# Tuning a nanobody against cytochrome b-c1 complex subunit 7

The target is cytochrome b-c1 complex subunit 7, from Dikarya.

Target sequence: MSAPHFASFIIKRPWLYRVFEPISKWYTNAAGYRKLGLKADDLIPEESDIVLQALKRLPPKEAYDRIFRIRRAVQCSVSHQLLPREEQTKPEEDVEYLGPIIREIEAEAKERADLESLSIKKRH

Starting nanobody, numbered sequentially rather than by an antibody scheme: QVQLQESGGGLVQAGGSLRLSCAGSGRTDGLLAMAWFRQAPGKEREFVSSIFLATGDAVYRDSVKGRFTIARDNAANAVYLQMNSLKPEDTAVYYCAAWSLLDMRLYWGQGTQVTVSS

Computed backbone of the complex, before any changes:
Amino acid sequence: MSAPHFASFIIKRPWLYRVFEPISKWYTNAAGYRKLGLKADDLIPEESDIVLQALKRLPPKEAYDRIFRIRRAVQCSVSHQLLPREEQTKPEEDVEYLGPIIREIEAEAKERADLESLSIKKRH
Amino acid sequence: QVQLQESGGGLVQAGGSLRLSCAGSGRTDGLLAMAWFRQAPGKEREFVSSIFLATGDAVYRDSVKGRFTIARDNAANAVYLQMNSLKPEDTAVYYCAAWSLLDMRLYWGQGTQVTVSS
Repeated sequence: MSAPHFASFIIKRPWLYRVFEPISKWYTNAAGYRKLGLKADDLIPEESDIVLQALKRLPPKEAYDRIFRIRRAVQCSVSHQLLPREEQTKPEEDVEYLGPIIREIEAEAKERADLESLSIKKRH
Repeated sequence: QVQLQESGGGLVQAGGSLRLSCAGSGRTDGLLAMAWFRQAPGKEREFVSSIFLATGDAVYRDSVKGRFTIARDNAANAVYLQMNSLKPEDTAVYYCAAWSLLDMRLYWGQGTQVTVSS
């Protein structure tokens, strides 16, 4: 039996569907990522051009802080340790910093596609 | 790169039990979590259970809570799904998934068939 193919599902339903439809409930319900100092948006996979574009739009400080949080979480995971409780991600700190940019890029791509479909007959 | 291999699927009568295994190989350091999903013919893939590898915290879909138990073996880079009191509605291909912080990717296994007959 073959595994589902990610690429075939992304075409019509961008990486957002891959993250938020099939797996997002178990990420948010578990909340275990906060014990490693992560935010929910840190867990968005870097598998699509839209996500990679969104990462390029991050303010430099946010981009640096994201990399720091991920590297720290890797160290915790390898050593089988949690952050001290005072360093763990608090619920109010767990803000959507990347998802909004991704949705913005998706909206831009949809608007471009809609405009191109309207102007096909004017290609001369 | 992470490769996942499921095993332990098969045919079982309703009320019976199965134990699924998922072994990871390759760059398995830095895995955040491992999970089981399932997909029945003509239906969408659905979440079954997950476990955070650093904490052992487990999450279950409501319909399997109390019947299924997920467990980890960090030394073997493996997770197990003990499925008890199986019902025909549990019939599906069961997929293992792993979230890698090193690669920032979700990896999937090829799946193992579970068939529950009445």

Nothing here is measured: all structures and outcomes come from computational prediction.

## 1. W99I

With W99I, computed binding stays about the same. In the binder's CDR3 loop, Trp99 lies against the target's Leu43, Ile44 and Pro45, while the smaller Ile99 meets target Trp26 instead. Other contacts appear, including a salt bridge from binder Glu44 to target Arg18, so gains may offset losses. The starting design is kept.

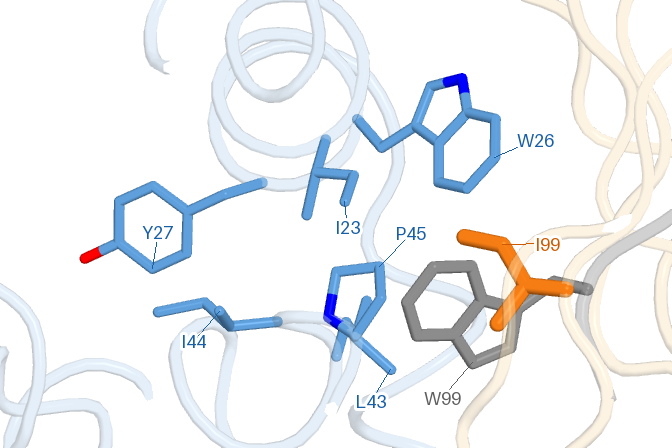
W99I, with the old side chain in gray, the new one in orange, and target residues including Trp26, Leu43 and Pro45 in blue. These views use one predicted model apiece and draw its polar contacts as dashes; some don't hold up in repeat predictions, and the text doesn't count them.

## 2. S50N+W99Y+M104Y+R105Y

The mutant S50N+W99Y+M104Y+R105Y ranks far worse than the start. Originally, Ser50 in the binder's CDR2 touches target Trp26, while Trp99, Met104 and Arg105 follow the target loop from Leu43 to Glu47. Three tyrosines may fit poorly along that loop, but the mutant cannot be placed reliably and no single replacement can be blamed.

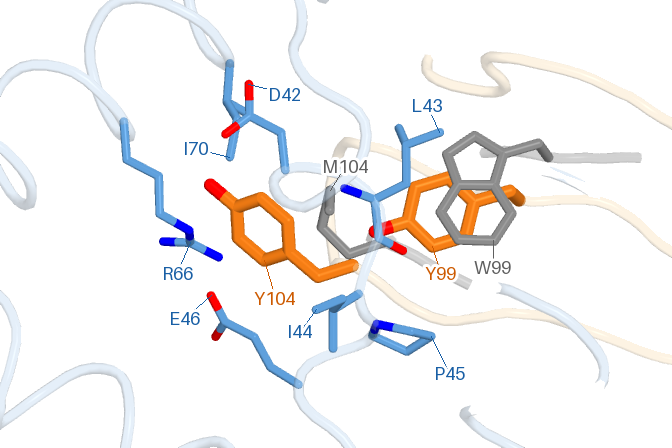
M104Y and W99Y near target Leu43, Pro45, Glu46 and Ile70.

## 3. L101Y

L101Y alone sends computed binding sharply down. Leu101, in the binder's CDR3, rests on Ala73 and Val74 of a target helix. The mutant has no dependable predicted arrangement, but a reasonable inference is that this small nonpolar patch suits leucine better than a longer, rigid ring with a polar tip.

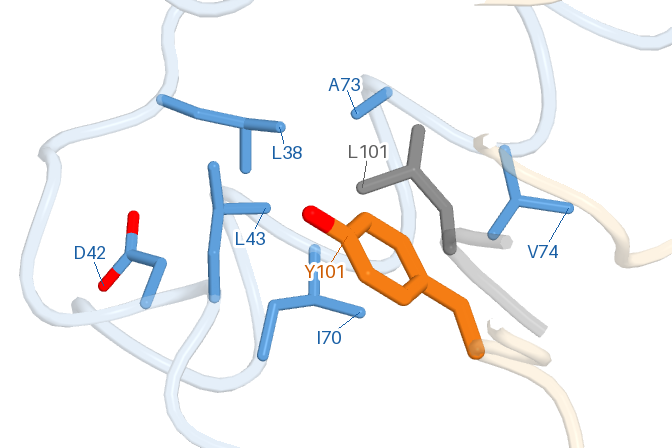
L101Y beside target Leu38, Ile70, Ala73 and Val74.

## 4. R105K

The predicted effect of R105K is neutral. The binder shifts, but lysine at this CDR3 position lies against target Glu47 just as arginine does. Both offer a long, positively charged side chain to an acidic neighbor, which probably explains the tolerance. The start remains the best design so far.

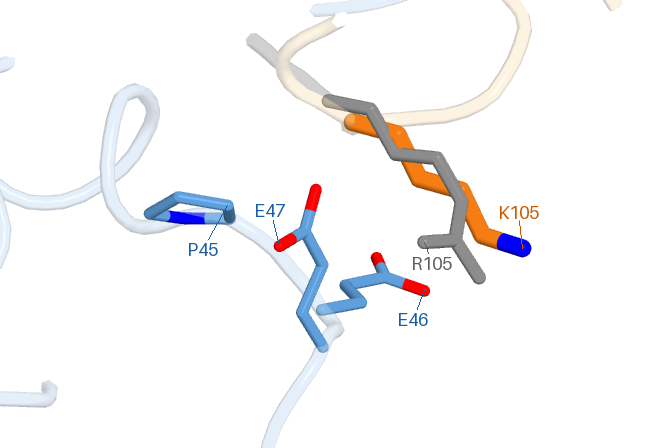
R105K next to target Pro45, Glu46 and Glu47.

## 5. G30N+F52Y+L102I+L106F

Computed binding goes down with G30N+F52Y+L102I+L106F. In the starting binder, Gly30 in CDR1 skims the target helix around Ser77, Phe52 covers target Gly32, and Leu102 meets target Val74. Binder Leu106 touches target Ile23 and makes a backbone hydrogen bond to Glu47. Added bulk might disturb these fits, but the mutant's placement is too uncertain to tell.

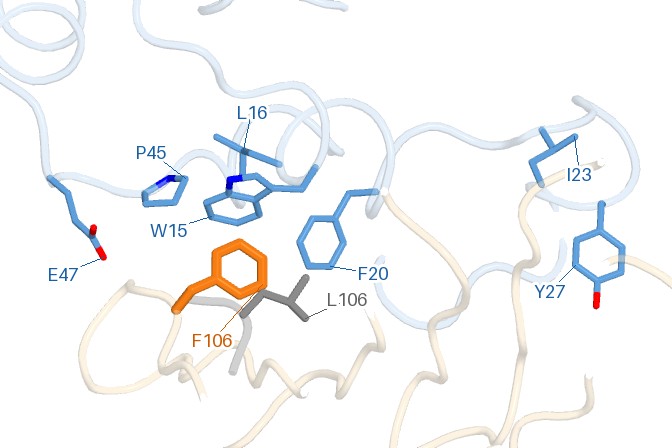
L106F among target Phe20, Ile23, Pro45 and Glu47.

## 6. A54L+W99F+L102E+M104Q

A54L+W99F+L102E+M104Q has a large positive predicted effect and becomes the best design so far. In the binder's CDR2, Ala54 only grazes target Leu36, whereas the longer Leu54 settles against Leu36, His80 and Leu82, plausibly burying more nonpolar surface.

In CDR3, Gln104 keeps methionine's backbone-to-backbone hydrogen bond with target Glu46 and adds a hydrogen bond to target Arg66, a natural partner for an amide oxygen. Binder Phe99 retains target Leu43 and Pro45 but loses Ile44, and Glu102 has little of leucine's contact with target Val74. The binder also shifts, bringing its Leu101 onto target Ile70 and its Leu106 onto Pro45. Leu54 and Gln104 look like the main contributors, though neither is tested alone.

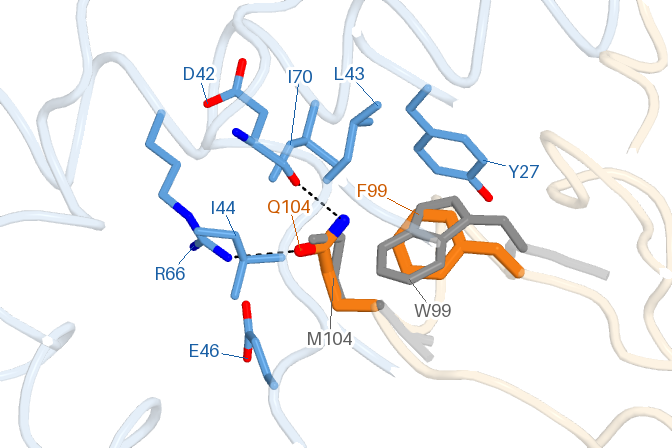
M104Q and W99F with target Leu43, Glu46, Arg66 and Ile70.

## 7. G30S

Adding G30S makes computed binding go up, and this mutant is carried forward. Binder Gly30 has no consistent partner, while Ser30 gives CDR1 a small side chain resting on target Val74. The binder moves, and its Leu101 loses contact with target Leu38 and Ile70. The gain could reflect the new contact or a less flexible loop once glycine is gone.

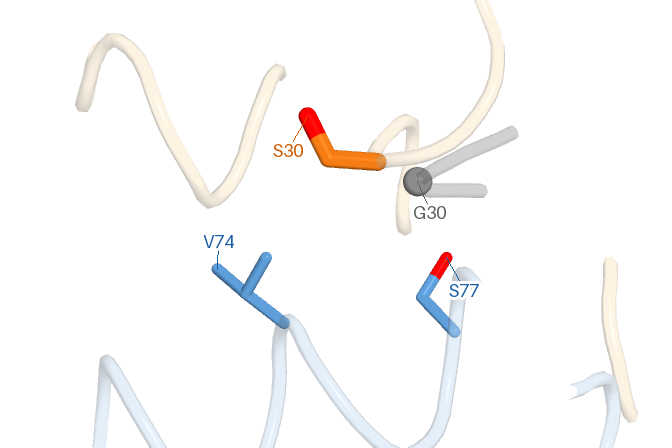
G30S beside target Val74 and Ser77.

## 8. S50V+L54R+F99L

S50V+L54R+F99L ranks far below the best design so far. Binder Ser50 has no lasting contact at this stage, but Leu54 sits among target Leu36, His80 and Leu82, and Phe99 covers target Leu43 and Pro45. Putting charged arginine on a largely nonpolar patch is a plausible cause, although the other replacements may contribute and no trustworthy complex emerges.

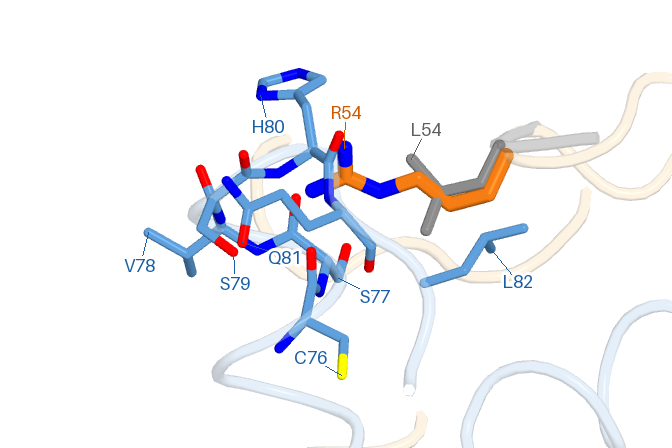
L54R, overlaid on the earlier design's pose, near target Cys76, His80 and Leu82.

## 9. T55S+D57M+V59T+Q104L

For T55S+D57M+V59T+Q104L, the predicted effect is strongly negative. In the binder's CDR2, Ser55 and Thr59 lose only marginal contacts, and Met57 trades aspartate's faint contact with target Lys35 for Tyr27 and Ala30.

Binder Leu104 keeps the backbone bond to target Glu46 and, like Gln104 in the best design so far, touches Glu46 and Ile70. It cannot hydrogen bond to target Arg66, however. That loss is a likely contributor, though the CDR2 replacements may share the cost.

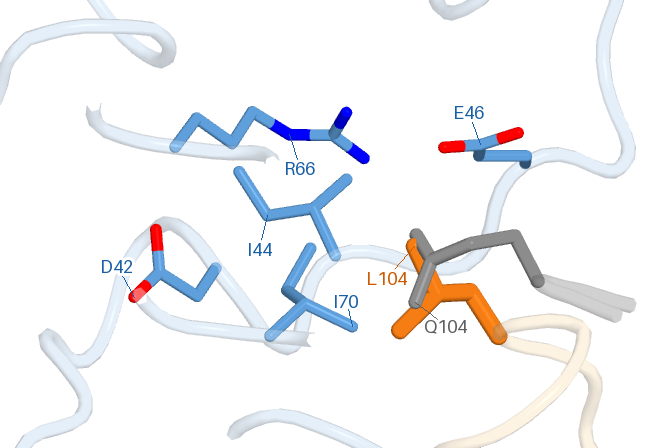
Q104L facing target Glu46, Arg66 and Ile70.

## 10. L32F+F52I+L101G+E102W

Computed binding falls steeply with L32F+F52I+L101G+E102W. Beforehand, binder Leu32 contacts target Leu43, Phe52 lies over target Gly32 and Tyr33, and Leu101 meets target Ala73. The replacements enlarge the first, remove the second's flat ring and delete the third's side chain, while adding bulk at the peripheral position 102. Any of these could hurt, and the prediction gives no reliable new contacts.

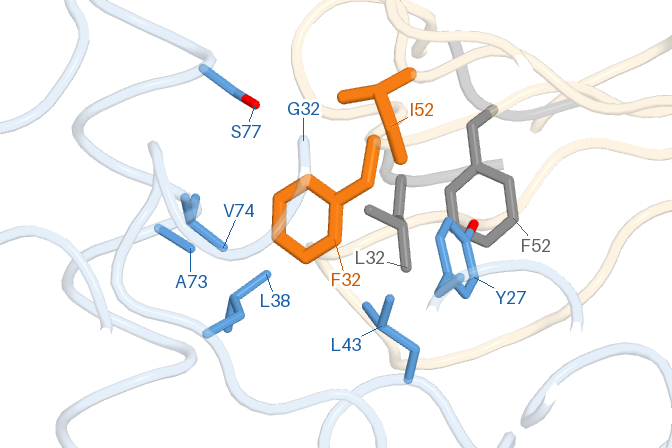
L32F and F52I with target Gly32, Leu38 and Leu43.

## 11. F52L+L101Y+E102V

The mutant F52L+L101Y+E102V ranks much worse. Its position on the target is unresolved. Binder Glu102 only brushes target Val74, so it has little contact to lose, whereas Phe52 gives up its ring over target Gly32 and Tyr33. Still, the leading suspect is L101Y, which is damaging by itself in the starting design.

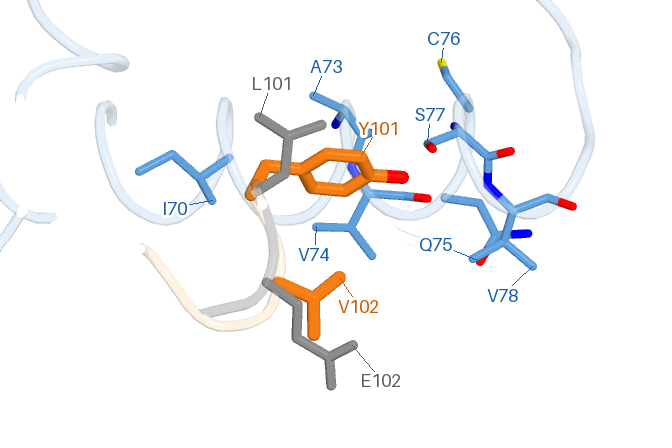
L101Y and E102V, superimposed on the earlier design's pose, by target Ile70, Ala73 and Val74.

## 12. F52S+D57I+A58D+Q104E

F52S+D57I+A58D+Q104E drives computed binding far down. The binder loses the Phe52 ring and changes charge at positions 57 and 58, which lightly touch target Lys35 and Lys25, respectively. Glu104 might seem a good replacement for glutamine opposite target Arg66, but no convincing complex is predicted, so its own effect remains unknown.

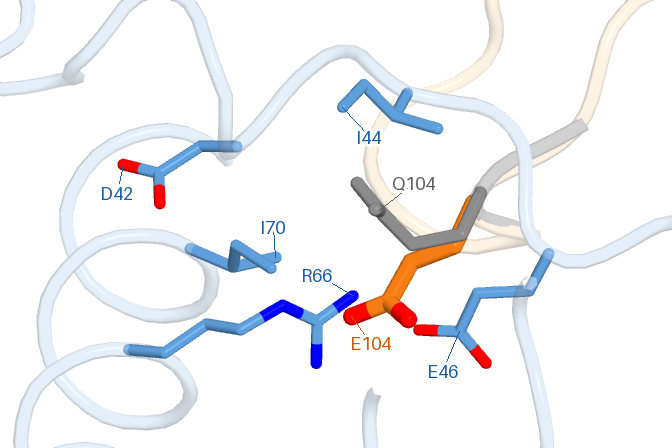
Q104E, placed on the earlier design's pose, near target Asp42, Glu46 and Arg66.

## 13. A33T+T55G+A58T

The predicted effect of A33T+T55G+A58T is positive, making it the best design so far. Direct contacts do not explain this: binder position 33 in CDR1 has no stable partner before or after, and positions 55 and 58 in CDR2 lose their faint ones. The binder does shift, adding contacts from its Leu32 to target Leu38 and from its Leu54 to target Cys76. The replacements may therefore act indirectly, by reseating the loops.

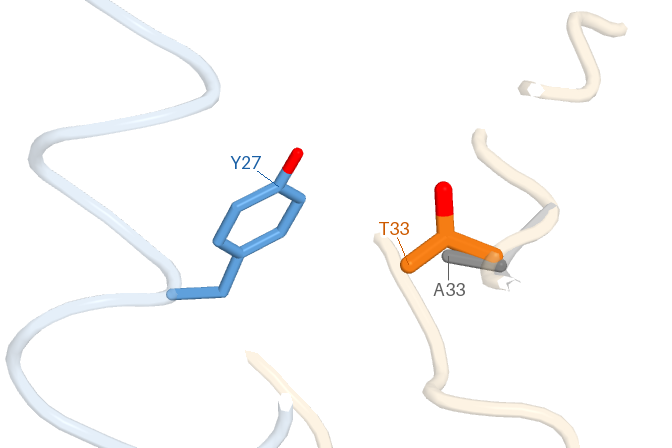
A33T near target Tyr27, with the old binder overlaid on the new pose.

## 14. S30D

S30D leaves computed binding essentially unchanged, so serine stays. Binder Ser30 rests on target Val74, while Asp30 only skims Val74 and Ser77. Since weakening this contact costs little, the earlier gain from G30S may owe more to replacing glycine than to touching Val74.

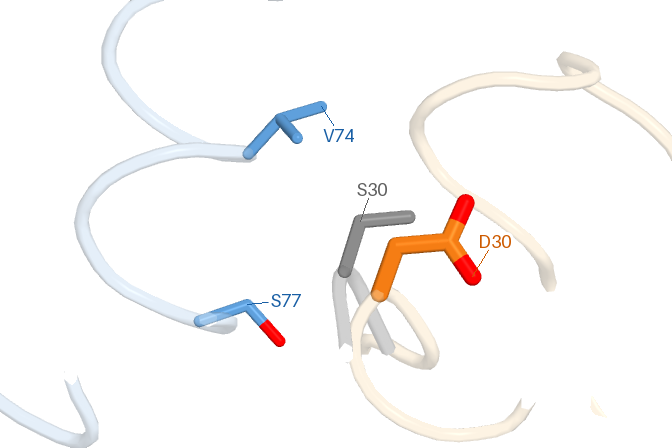
S30D alongside target Val74 and Ser77.

## 15. D29F+G55T+S100D

With D29F+G55T+S100D, the design ranks worse. Binder Phe29 keeps aspartate's backbone hydrogen bond to target Ser77 and its contact with Val78, and also reaches Val74. Binder Thr55 makes only glancing contacts, position 100 has no regular partner either way, and Leu32 loses target Leu38. Restoring threonine may undo part of the earlier reseating, but the replacements cannot be separated.

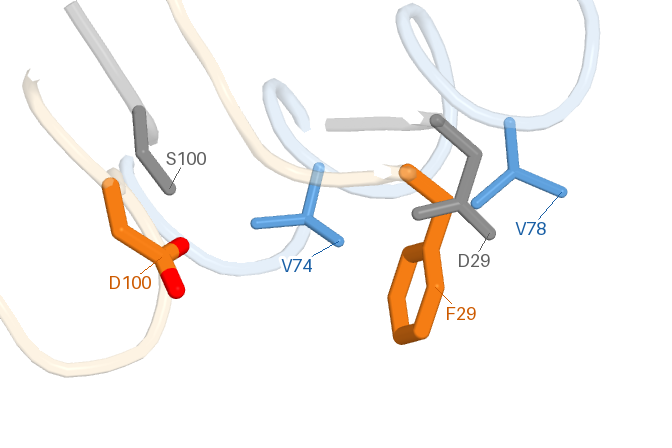
D29F and S100D with target Val74 and Val78.

## What the predictions favor

The best design overall is mutant 13, which carries G30S+A33T+A54L+T55G+A58T+W99F+L102E+M104Q. It ranks far better than the start, and its interface is predicted with confidence.

Final sequence: QVQLQESGGGLVQAGGSLRLSCAGSGRTDSLLTMAWFRQAPGKEREFVSSIFLLGGDTVYRDSVKGRFTIARDNAANAVYLQMNSLKPEDTAVYYCAAFSLEDQRLYWGQGTQVTVSS

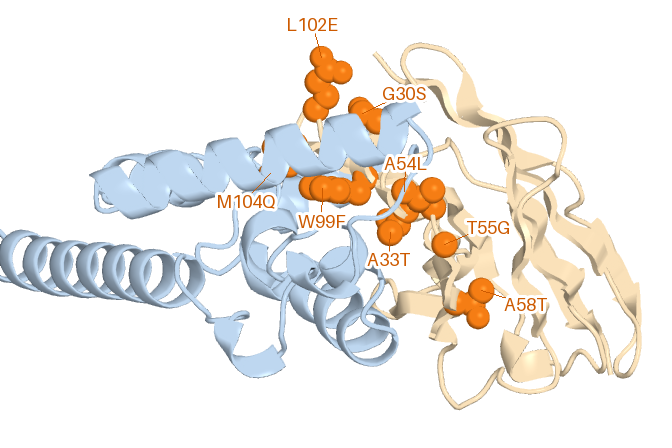
The final complex, with the target in pale blue, the binder in pale orange, and side chains that differ from the start as orange spheres.

Along the target loop from Leu43 to Glu47, the predictions favor a CDR3 that mixes nonpolar contact with hydrogen bonds. Binder Gln104 pairs with the backbone of target Glu46 and offers a polar side chain to Arg66. Binder Leu106 touches target Phe20 and Pro45 and makes a backbone bond to Glu47. Position 99 suits a hydrophobic residue, here phenylalanine, and position 105 accepts arginine or lysine beside target Glu47.

Elsewhere, binder leucines cover the nonpolar patches: Leu54 around target Leu36 and Leu82, Leu32 on Leu38 and Leu43, and Leu101 on Leu38, Ala73 and Val74. The binder's Phe52 ring lies over target Gly32 and Tyr33, its Phe47 and Val59 meet Trp26, and its Asp57 forms a salt bridge with Lys35. In CDR1, Asp29 makes a backbone bond to target Ser77, and position 30 favors serine over glycine, with aspartate doing about as well.

The clearest thing to avoid is tyrosine at binder position 101. The predictions also disfavor mutants that put arginine at 54, replace Phe52 or give up Gln104, although that evidence comes only from combined replacements.